The target is a bacterial nucleotidyltransferase domain-containing protein.

Target sequence: MARIPSHINRDIFRTTKEYIAALRDSGLQIQAAYLYGSQAKGTAHEWSDIDIAIIAPNLSGDWHDDLVRLNLLANRIDSRIEAVGYLPKNFRDESPLVWEIKMTGIPLLNTRKRANGKQRRHTSQTGAARTSTIQR

Starting binder sequence: MSLEELLEDYAKNGGSEEDLKEIARKFLEENPGKTSIEDLLDSIVELAREFSKKVPDPERAFFFYKYFKRAVRKLLQ

Modelled complex:
């Protein structure tokens, strides 16, 4: 039987949701997040990383500080998670990695418009804003 | 060669998967008793910081972190 026929692995989505929640609890204002790489493409194997891109305006912008923040937290939740962070202005097509994330990534934040008054009245876009280079 | 020398050579010359494997092997020798990514991650991010001092491009430093971590994971299997 195929793992989650429709498919992204349910374990992957559970752990990435947990990770995003933990990042928000730490005070990060996540504007967008993407699952990318082999998990998103359906080519993952047992030891594959869970590649996540985080776009947040209150990242520090220093690549190492952001790497530490994002990945040491990931390690406490699921050490397969490997995260890269971008300030929105740095999430730009000139970066080959950003281009890959935009072309192959699966949005992790639900950005659907929702007009059911119980919850929300607006959609969010999934796409990134313009950015320049990777991280910070 | 020391870990620092291997890192410097990799930063200067770029490298192959075999070069990363050599760095990862030396790294594990310097971290005896640690057998999982969970236990090694603090040391891995620190080595990535040392690498970033040798290259001007943050994306290259991120790819070092990514592929070095992968090389370490393979050696632990």
């Amino acid at each position: 039987m195929a793992r989650i026929p429709s498919h992204i692995n349910r374990d992957i989505f559970r752990t990435t949701k947990e990770y995003i929640a933990a990042l928000r609890d730490s005070g990060l204002q996540i504007q967008a997040a993407y699952l990318y790489g082999s998990q998103a493409k359906g080519t993952a194997h047992e030891w594959s990383d869970i590649d996540i891109a985080i776009i947040a305006p209150n990242l520090s912008g220093d690549w190492h500080d952001d790497l530490v923040r994002l990945n040491l937290l990931a390690n406490r939740i699921d050490s397969r998670i490997e995260a890269v962070g971008y300030l929105p202005k740095n999430f730009r097509d000139e970066s080959p990695l950003v281009w890959e994330i935009k072309m192959t990534g699966i949005p992790l934040l639900n950005t659907r418009k929702r007009a059911n008054g119980k919850q929300r009245r607006h959609t969010s876009q999934t796409g990134a804003a313009r950015t320049s280079t990777i991280q910070r | 060669m020391s870990l620092e020398e291997l890192l410097e050579d990799y930063a200067k010359n770029g490298g192959s998967e075999e070069d990363l494997k050599e760095i990862a092997r030396k790294f594990l020798e310097e971290n005896p008793g640690k057998t999982s990514i969970e236990d090694l991650l603090d040391s891995i991010v620190e080595l990535a910081r040392e690498f970033s001092k040798k290259v001007p491009d943050p994306e290259r430093a991120f790819f070092f972190y990514k592929y070095f971590k992968r090389a370490v994971r393979k050696l632990l299997q």

All structures and outcomes here are computed predictions, not measurements.

Q: In the binder's fourth helix, Phe62 rests against the target's Leu67, Ala83, Val84 and Leu97, while Lys69 grazes target Ser79, Ile81 and Glu82. Do Phe62Glu and Lys69Glu together raise predicted binding?

A: They don't; they lower it sharply, and no reliable bound arrangement emerges. Putting a carboxylate on a hydrophobic patch is probably costly, and Glu69 could be repelled by target Glu82.

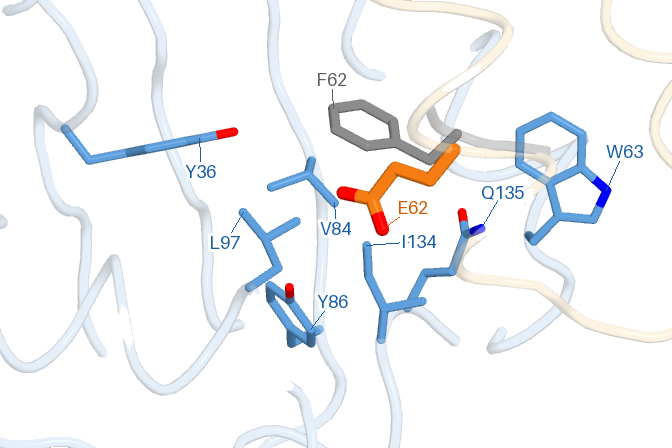
Phe62Glu near target Trp63, Val84, Tyr86 and Leu97, with the old side chain gray, the new one orange and target residues blue. These views use one predicted model apiece and draw its polar contacts as dashes; a bond that most other predictions lack is treated as absent in the text.

Q: Binder Asp42 brushes target Leu72. Tyr65 lies against target Leu67, Asn71 and Glu82, hydrogen-bonding to Asn71, and Lys66 forms salt bridges with target Asp51 and Glu82. Is the Asp42Gln, Tyr65Trp, Lys66Arg variant predicted to be a poorer binder than the starting design?

A: Yes, a much poorer one. Gln42 still only brushes Leu72, and Trp65 loses both Glu82 and the hydrogen bond. Arg66 keeps Glu82 but trades Asp51 for a hydrogen bond to target Tyr36. The larger side chains may fit less well, though their effects cannot be separated.

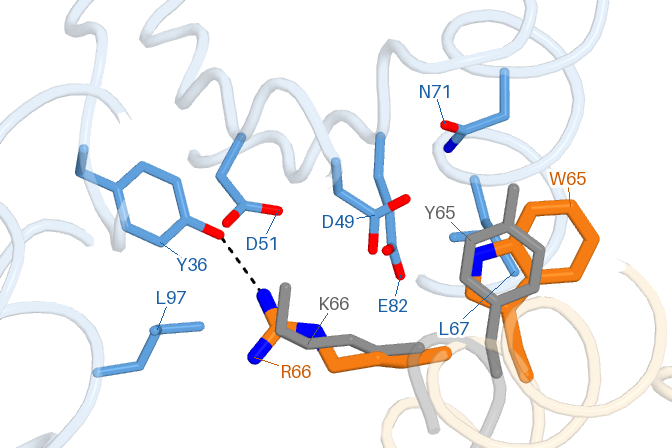
Lys66Arg and Tyr65Trp with target Tyr36, Asp51, Leu67, Asn71 and Glu82.

Q: Glu38, in the binder's third helix, contacts target Asn75 and shares a backbone hydrogen bond with it. Tyr65 again has its ring against target Leu67, Asn71 and Glu82. Would the Glu38Ile, Tyr65Phe variant be preferred for engaging the target?

A: Yes, it is predicted to bind better. Phe65 keeps all three packing partners without the hydrogen bond, suggesting that the ring matters more than the hydroxyl. Ile38 only skims target Asn75 and Arg76, while binder Leu41 and Asp42 take up hydrogen bonding to Asn75. Either substitution could be responsible, and both are carried forward.

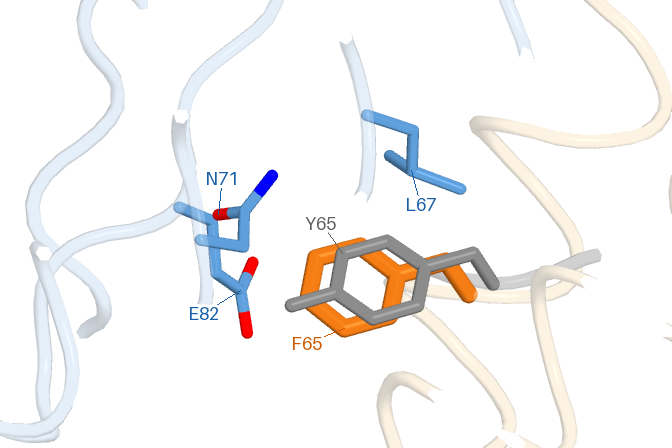
Tyr65Phe with target Leu67, Asn71 and Glu82.

Q: Binder Arg49 now pairs with target Asp65 and leans on Val68, while binder Ala61 sits against target Trp63. Compare the Arg49Thr, Ala61Leu variant with the best design so far: which is expected to bind more tightly?

A: The best design so far, by a wide margin. Thr49 hydrogen-bonds to target His64, and Leu61 contacts target Leu67 instead of Trp63. Binder Phe65 and Lys66 lose interactions with target Glu82, so leucine's bulk may be nudging the fourth helix out of place.

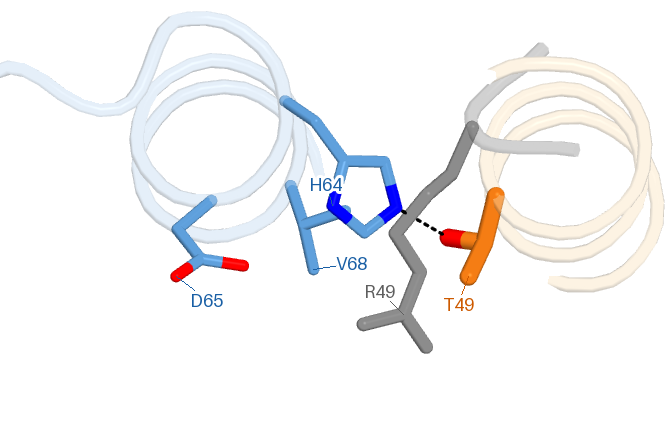
Arg49Thr with target His64, Asp65 and Val68.

Q: At the end of the binder's third helix, Ser52 nestles against target Trp63 and His64, hydrogen-bonding to the latter, and Lys53 just reaches His64. Do Ser52Asp and Lys53Arg raise predicted binding?

A: They don't; it falls steeply. Asp52 hydrogen-bonds to Trp63 but leaves His64, and Arg53 finds no lasting partner. Further along, binder Leu41 loses its hold on target Asn75 and Ser79. A small, neutral side chain may suit position 52 better than a charged one.

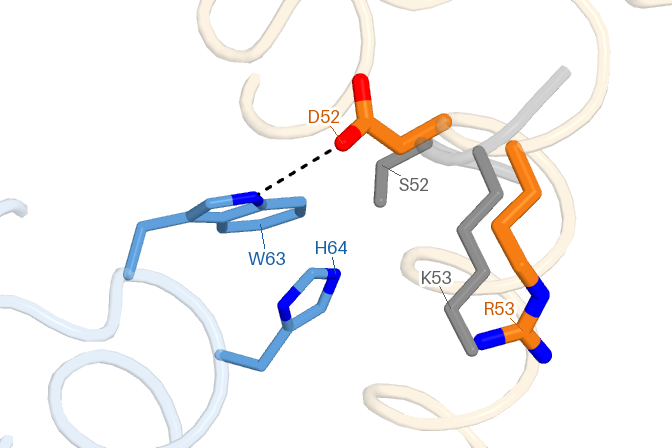
Ser52Asp and Lys53Arg with target Trp63 and His64.

Q: Near opposite ends of the binder's fourth helix, Pro58 rests on target Trp63 and Arg73 forms a salt bridge with target Asp49. Is the Pro58Leu, Arg73Asn variant predicted to be a poorer binder than the best design so far?

A: Yes, far poorer. The binder settles in a different position, with Leu58 hardly meeting Trp63 and Asn73 making no consistent contact. Asparagine is short and neutral, so losing the charged link to Asp49 is a plausible cause.

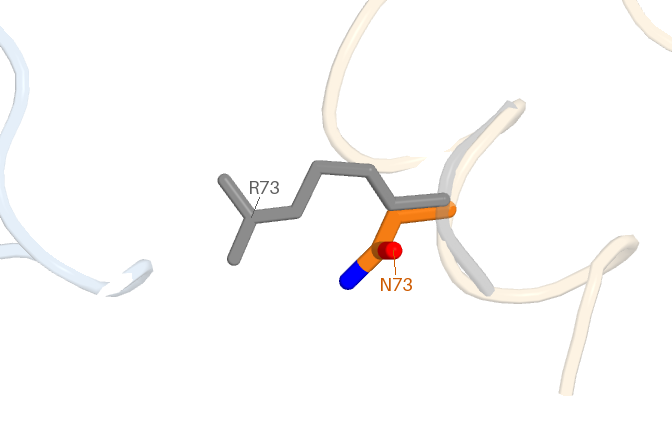
Arg73Asn, with no target residue close enough to be drawn.

Q: Binder Leu41 lies against target Asn75 and Ser79, with a backbone hydrogen bond to Asn75. Ser52 engages target Trp63 and His64, and Phe65 covers target Leu67, Asn71 and Glu82. Would the Leu41Glu, Ser52Val, Phe65Asn variant be preferred?

A: No, the best design so far is predicted to bind far better, and the variant has no dependable placement on the target. Two large hydrophobic side chains become polar and a hydrogen-bonding hydroxyl disappears. Any of these changes could undermine the interface.

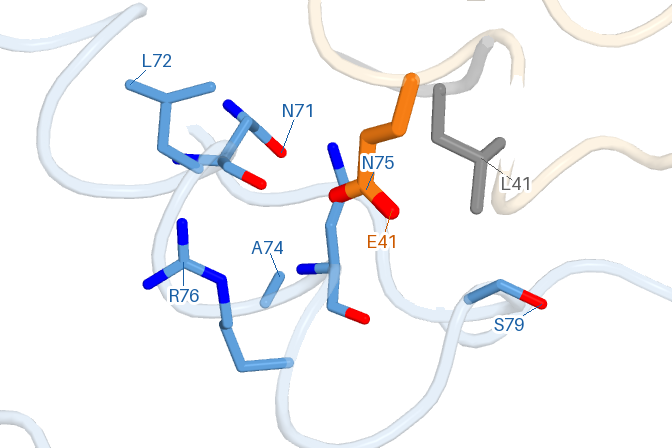
Leu41Glu with target Asn71, Leu72, Asn75, Arg76 and Ser79.

Q: Besides Leu41's contacts with target Asn75 and Ser79, binder Glu59 hydrogen-bonds to target Ser95 and the backbone of Leu97, and Arg70 pairs with target Asp49. Which is expected to bind more tightly, the Leu41Ile, Glu59Gln, Arg70Tyr variant or the best design so far?

A: The best design so far, by a long way. The variant yields no trustworthy bound structure. Tyrosine cannot replace arginine's salt bridge, glutamine is a weaker hydrogen-bond acceptor than glutamate, and isoleucine branches closer to the backbone than leucine. All three may contribute.

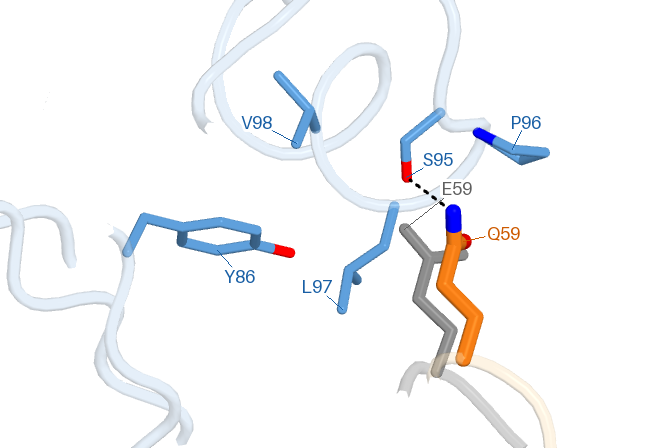
Glu59Gln with target Tyr86, Ser95, Pro96, Leu97 and Val98.

Q: Binder Ile38 skims target Asn75 and Arg76. Asp42 touches target Leu72, hydrogen-bonds to Asn75 and forms a salt bridge with Arg76. Do Ile38Tyr and Asp42His raise predicted binding?

A: They don't; they lower it. Tyr38 gains packing and a backbone hydrogen bond with Asn75, but His42 retains only a faint contact with Leu72. The gain apparently fails to offset losing an acid that serves both Asn75 and Arg76.

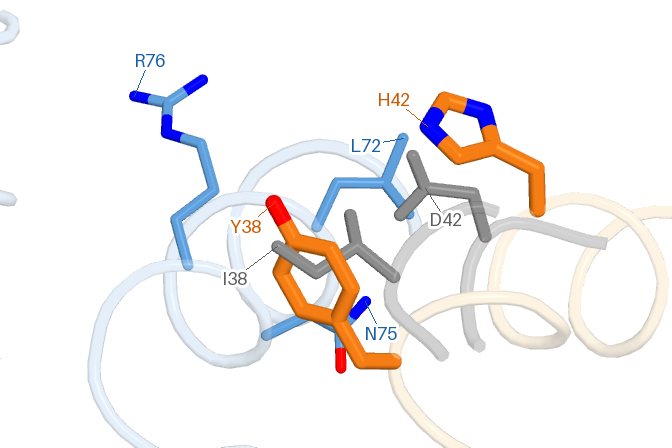
Asp42His and Ile38Tyr with target Leu72, Asn75 and Arg76.

Q: Binder Ala48 lightly touches target Leu67, and Arg49 engages target Asp65 and Val68. Is the Ala48Val, Arg49Glu variant predicted to be a poorer binder than the best design so far?

A: Yes, a poorer binder. Val48 makes fuller contact with Leu67 and Glu49 still leans on Val68, but its negative charge now sits close to Asp65. That repulsion may outweigh the added packing.

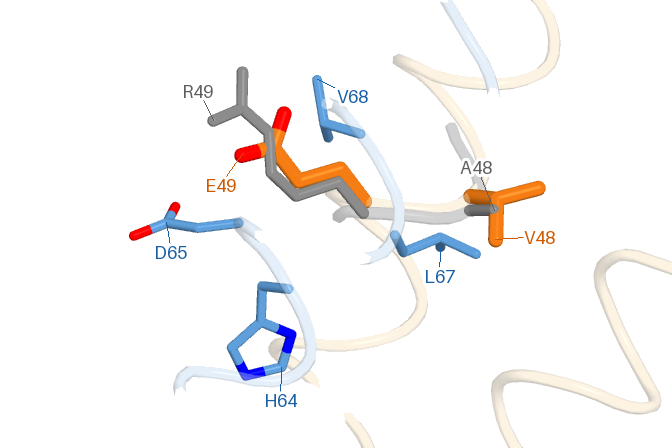
Arg49Glu and Ala48Val with target His64, Asp65, Leu67 and Val68.

Q: Binder Arg49 has its salt bridge to target Asp65, Pro58 rests on target Trp63, and binder Tyr67 makes no regular contact with the target. Would the Arg49Ala, Pro58Leu, Tyr67Asp variant be preferred?

A: Yes, it is predicted to bind better, and all three substitutions are carried forward. Leu58 spans target Trp63, Val84 and Tyr86, Ala49 only brushes target His64, Leu67 and Val68, and binder Asp67 stays out of contact.

The wider hydrophobic contact may explain the gain, although no substitution is isolated. The salt bridge at binder position 49 appears dispensable. Pro58Leu also fared badly alongside Arg73Asn, which suggests that Arg73 matters or that leucine's value depends on its surroundings.

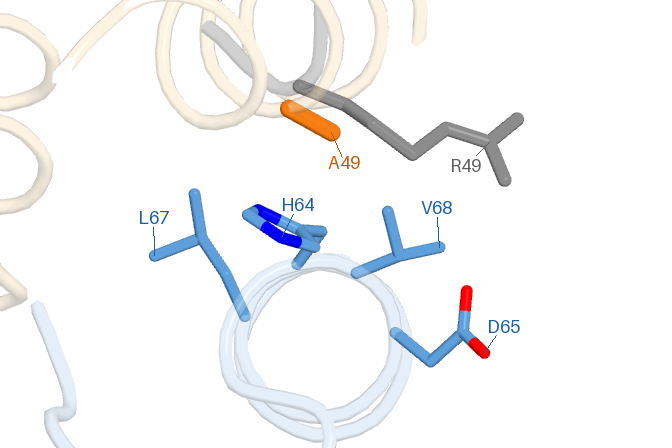
Arg49Ala with target His64, Asp65, Leu67 and Val68.

Q: Asp57, in the loop before the binder's fourth helix, grazes target Trp63, while binder Arg60 and Phe68 have no regular target partners. Compare the Asp57Asn, Arg60Lys, Phe68Leu variant with the new best design so far: which is expected to bind more tightly?

A: The best design so far does. None of the new side chains holds a target contact, and binder Leu41 slips off target Ser79. The contacts explain little, though the binder's own fold may be affected.

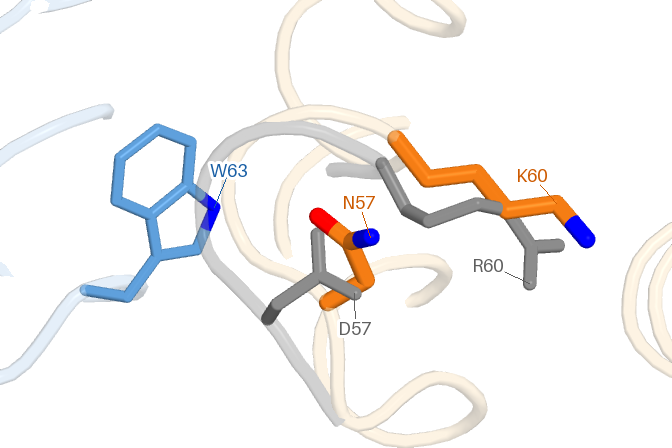
Asp57Asn and Arg60Lys with target Trp63.

Q: Tyr10 and Arg25 belong to the binder's first and second helices, and neither keeps contact with the target. Do Tyr10Met and Arg25Lys raise predicted binding?

A: They don't; they lower it greatly. The new residues also stay off the target, yet binder Leu58 loses target Tyr86 and Phe62 exchanges target Glu82 for Leu67. The effect is presumably indirect, perhaps through the way the binder's helices support one another.

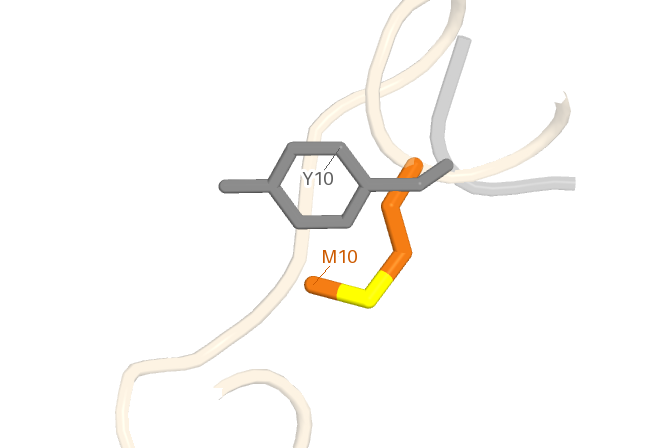
Tyr10Met, with no target residue close enough to be drawn.

Q: Pro56, in the binder's loop, lightly touches target Trp63, and Arg60 has no target partner. Is the Pro56Glu, Arg60Lys variant predicted to be a poorer binder than the best design so far?

A: Yes, much poorer. Neither new residue engages the target, and binder Leu58 and Phe65 lose target Tyr86 and Leu67, respectively. Proline's rigidity may help position the fourth helix, though Arg60Lys, present in both variants that alter this loop, could also be responsible.

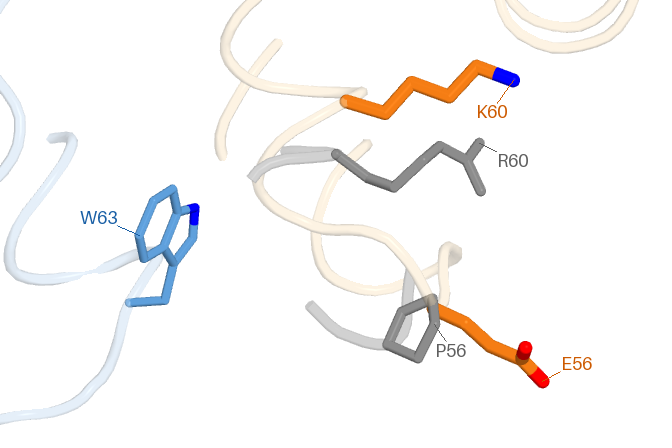
Pro56Glu and Arg60Lys with target Trp63.

Q: Binder Tyr10 and Phe64 are both aromatic residues without a lasting target contact. Would the Tyr10Met, Phe64Met variant be preferred?

A: No, the best design so far is predicted to bind far better. Neither methionine engages the target, but the Leu58 and Phe65 contacts with target Tyr86 and Leu67 again disappear. The rings may brace the binder's fold. Both variants containing Tyr10Met fare very poorly, though neither tests it alone.

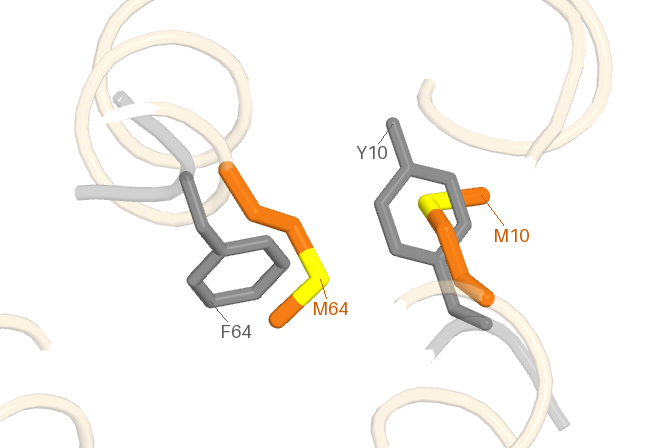
Tyr10Met and Phe64Met, with no target residue close enough to be drawn.

Q: Binder Glu46 has no regular target partner, while Phe65 covers target Leu67, Asn71 and Glu82. Which is expected to bind more tightly, the Glu46Asp, Phe65Gly variant or the best design so far?

A: The best design so far, by a large margin. Neither new residue holds a contact, the binder moves on the target, and Lys66 loses its salt bridge to Glu82. Glycine removes the ring and tends to destabilize helices, making it the likelier cause.

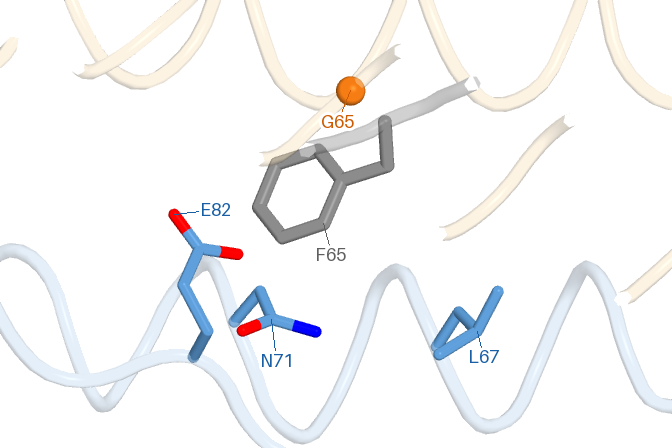
Phe65Gly with target Leu67, Asn71 and Glu82.

The best design overall carries Glu38Ile, Arg49Ala, Pro58Leu, Tyr65Phe and Tyr67Asp. It is predicted to bind far better than the starting design, with a confidently modelled interface.

Final binder sequence: MSLEELLEDYAKNGGSEEDLKEIARKFLEENPGKTSIIDLLDSIVELAAEFSKKVPDLERAFFFFKDFKRAVRKLLQ

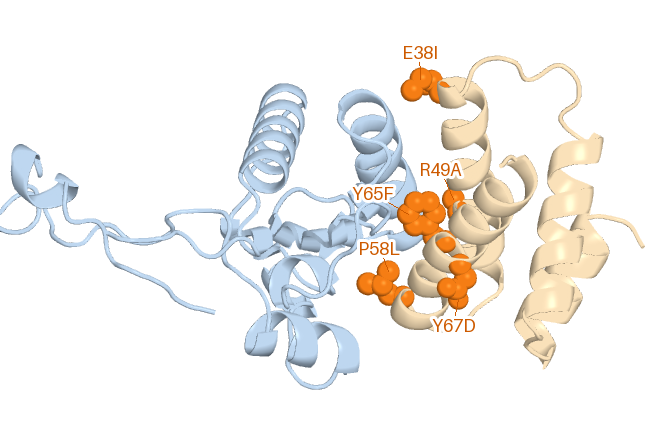
The final complex, with the target pale blue, the binder pale orange and side chains that differ from the start as orange spheres.

The predictions favor a binder whose fourth helix offers a hydrophobic face: Leu58 against target Trp63, Val84 and Tyr86, a small Ala61 beside Trp63, Phe62 on Ala83 and Val84, and Phe65 across Leu67, Asn71 and Glu82. Next to it they favor positive charge, with binder Lys66, Lys69, Arg70 and Arg73 meeting the acidic patch of target Asp49, Asp51 and Glu82.

On the third helix, they favor hydrophobic Leu41 by target Asn75 and Ser79, acidic Asp42 by Asn75 and Arg76, Val45 against Val68, Asn71 and Leu72, and a small, polar Ser52 at His64.

Because substitutions always come in groups, the cautions are inferences. The predictions argue against acids at binder positions 49, 62 and 69, extra bulk at 61, replacing phenylalanine at 65 with a larger, smaller or polar side chain, and removing the arginines facing target Asp49. They also favor keeping binder Tyr10, Pro56, Arg60 and Phe64, which have little or no target contact but may hold the binding helices in place.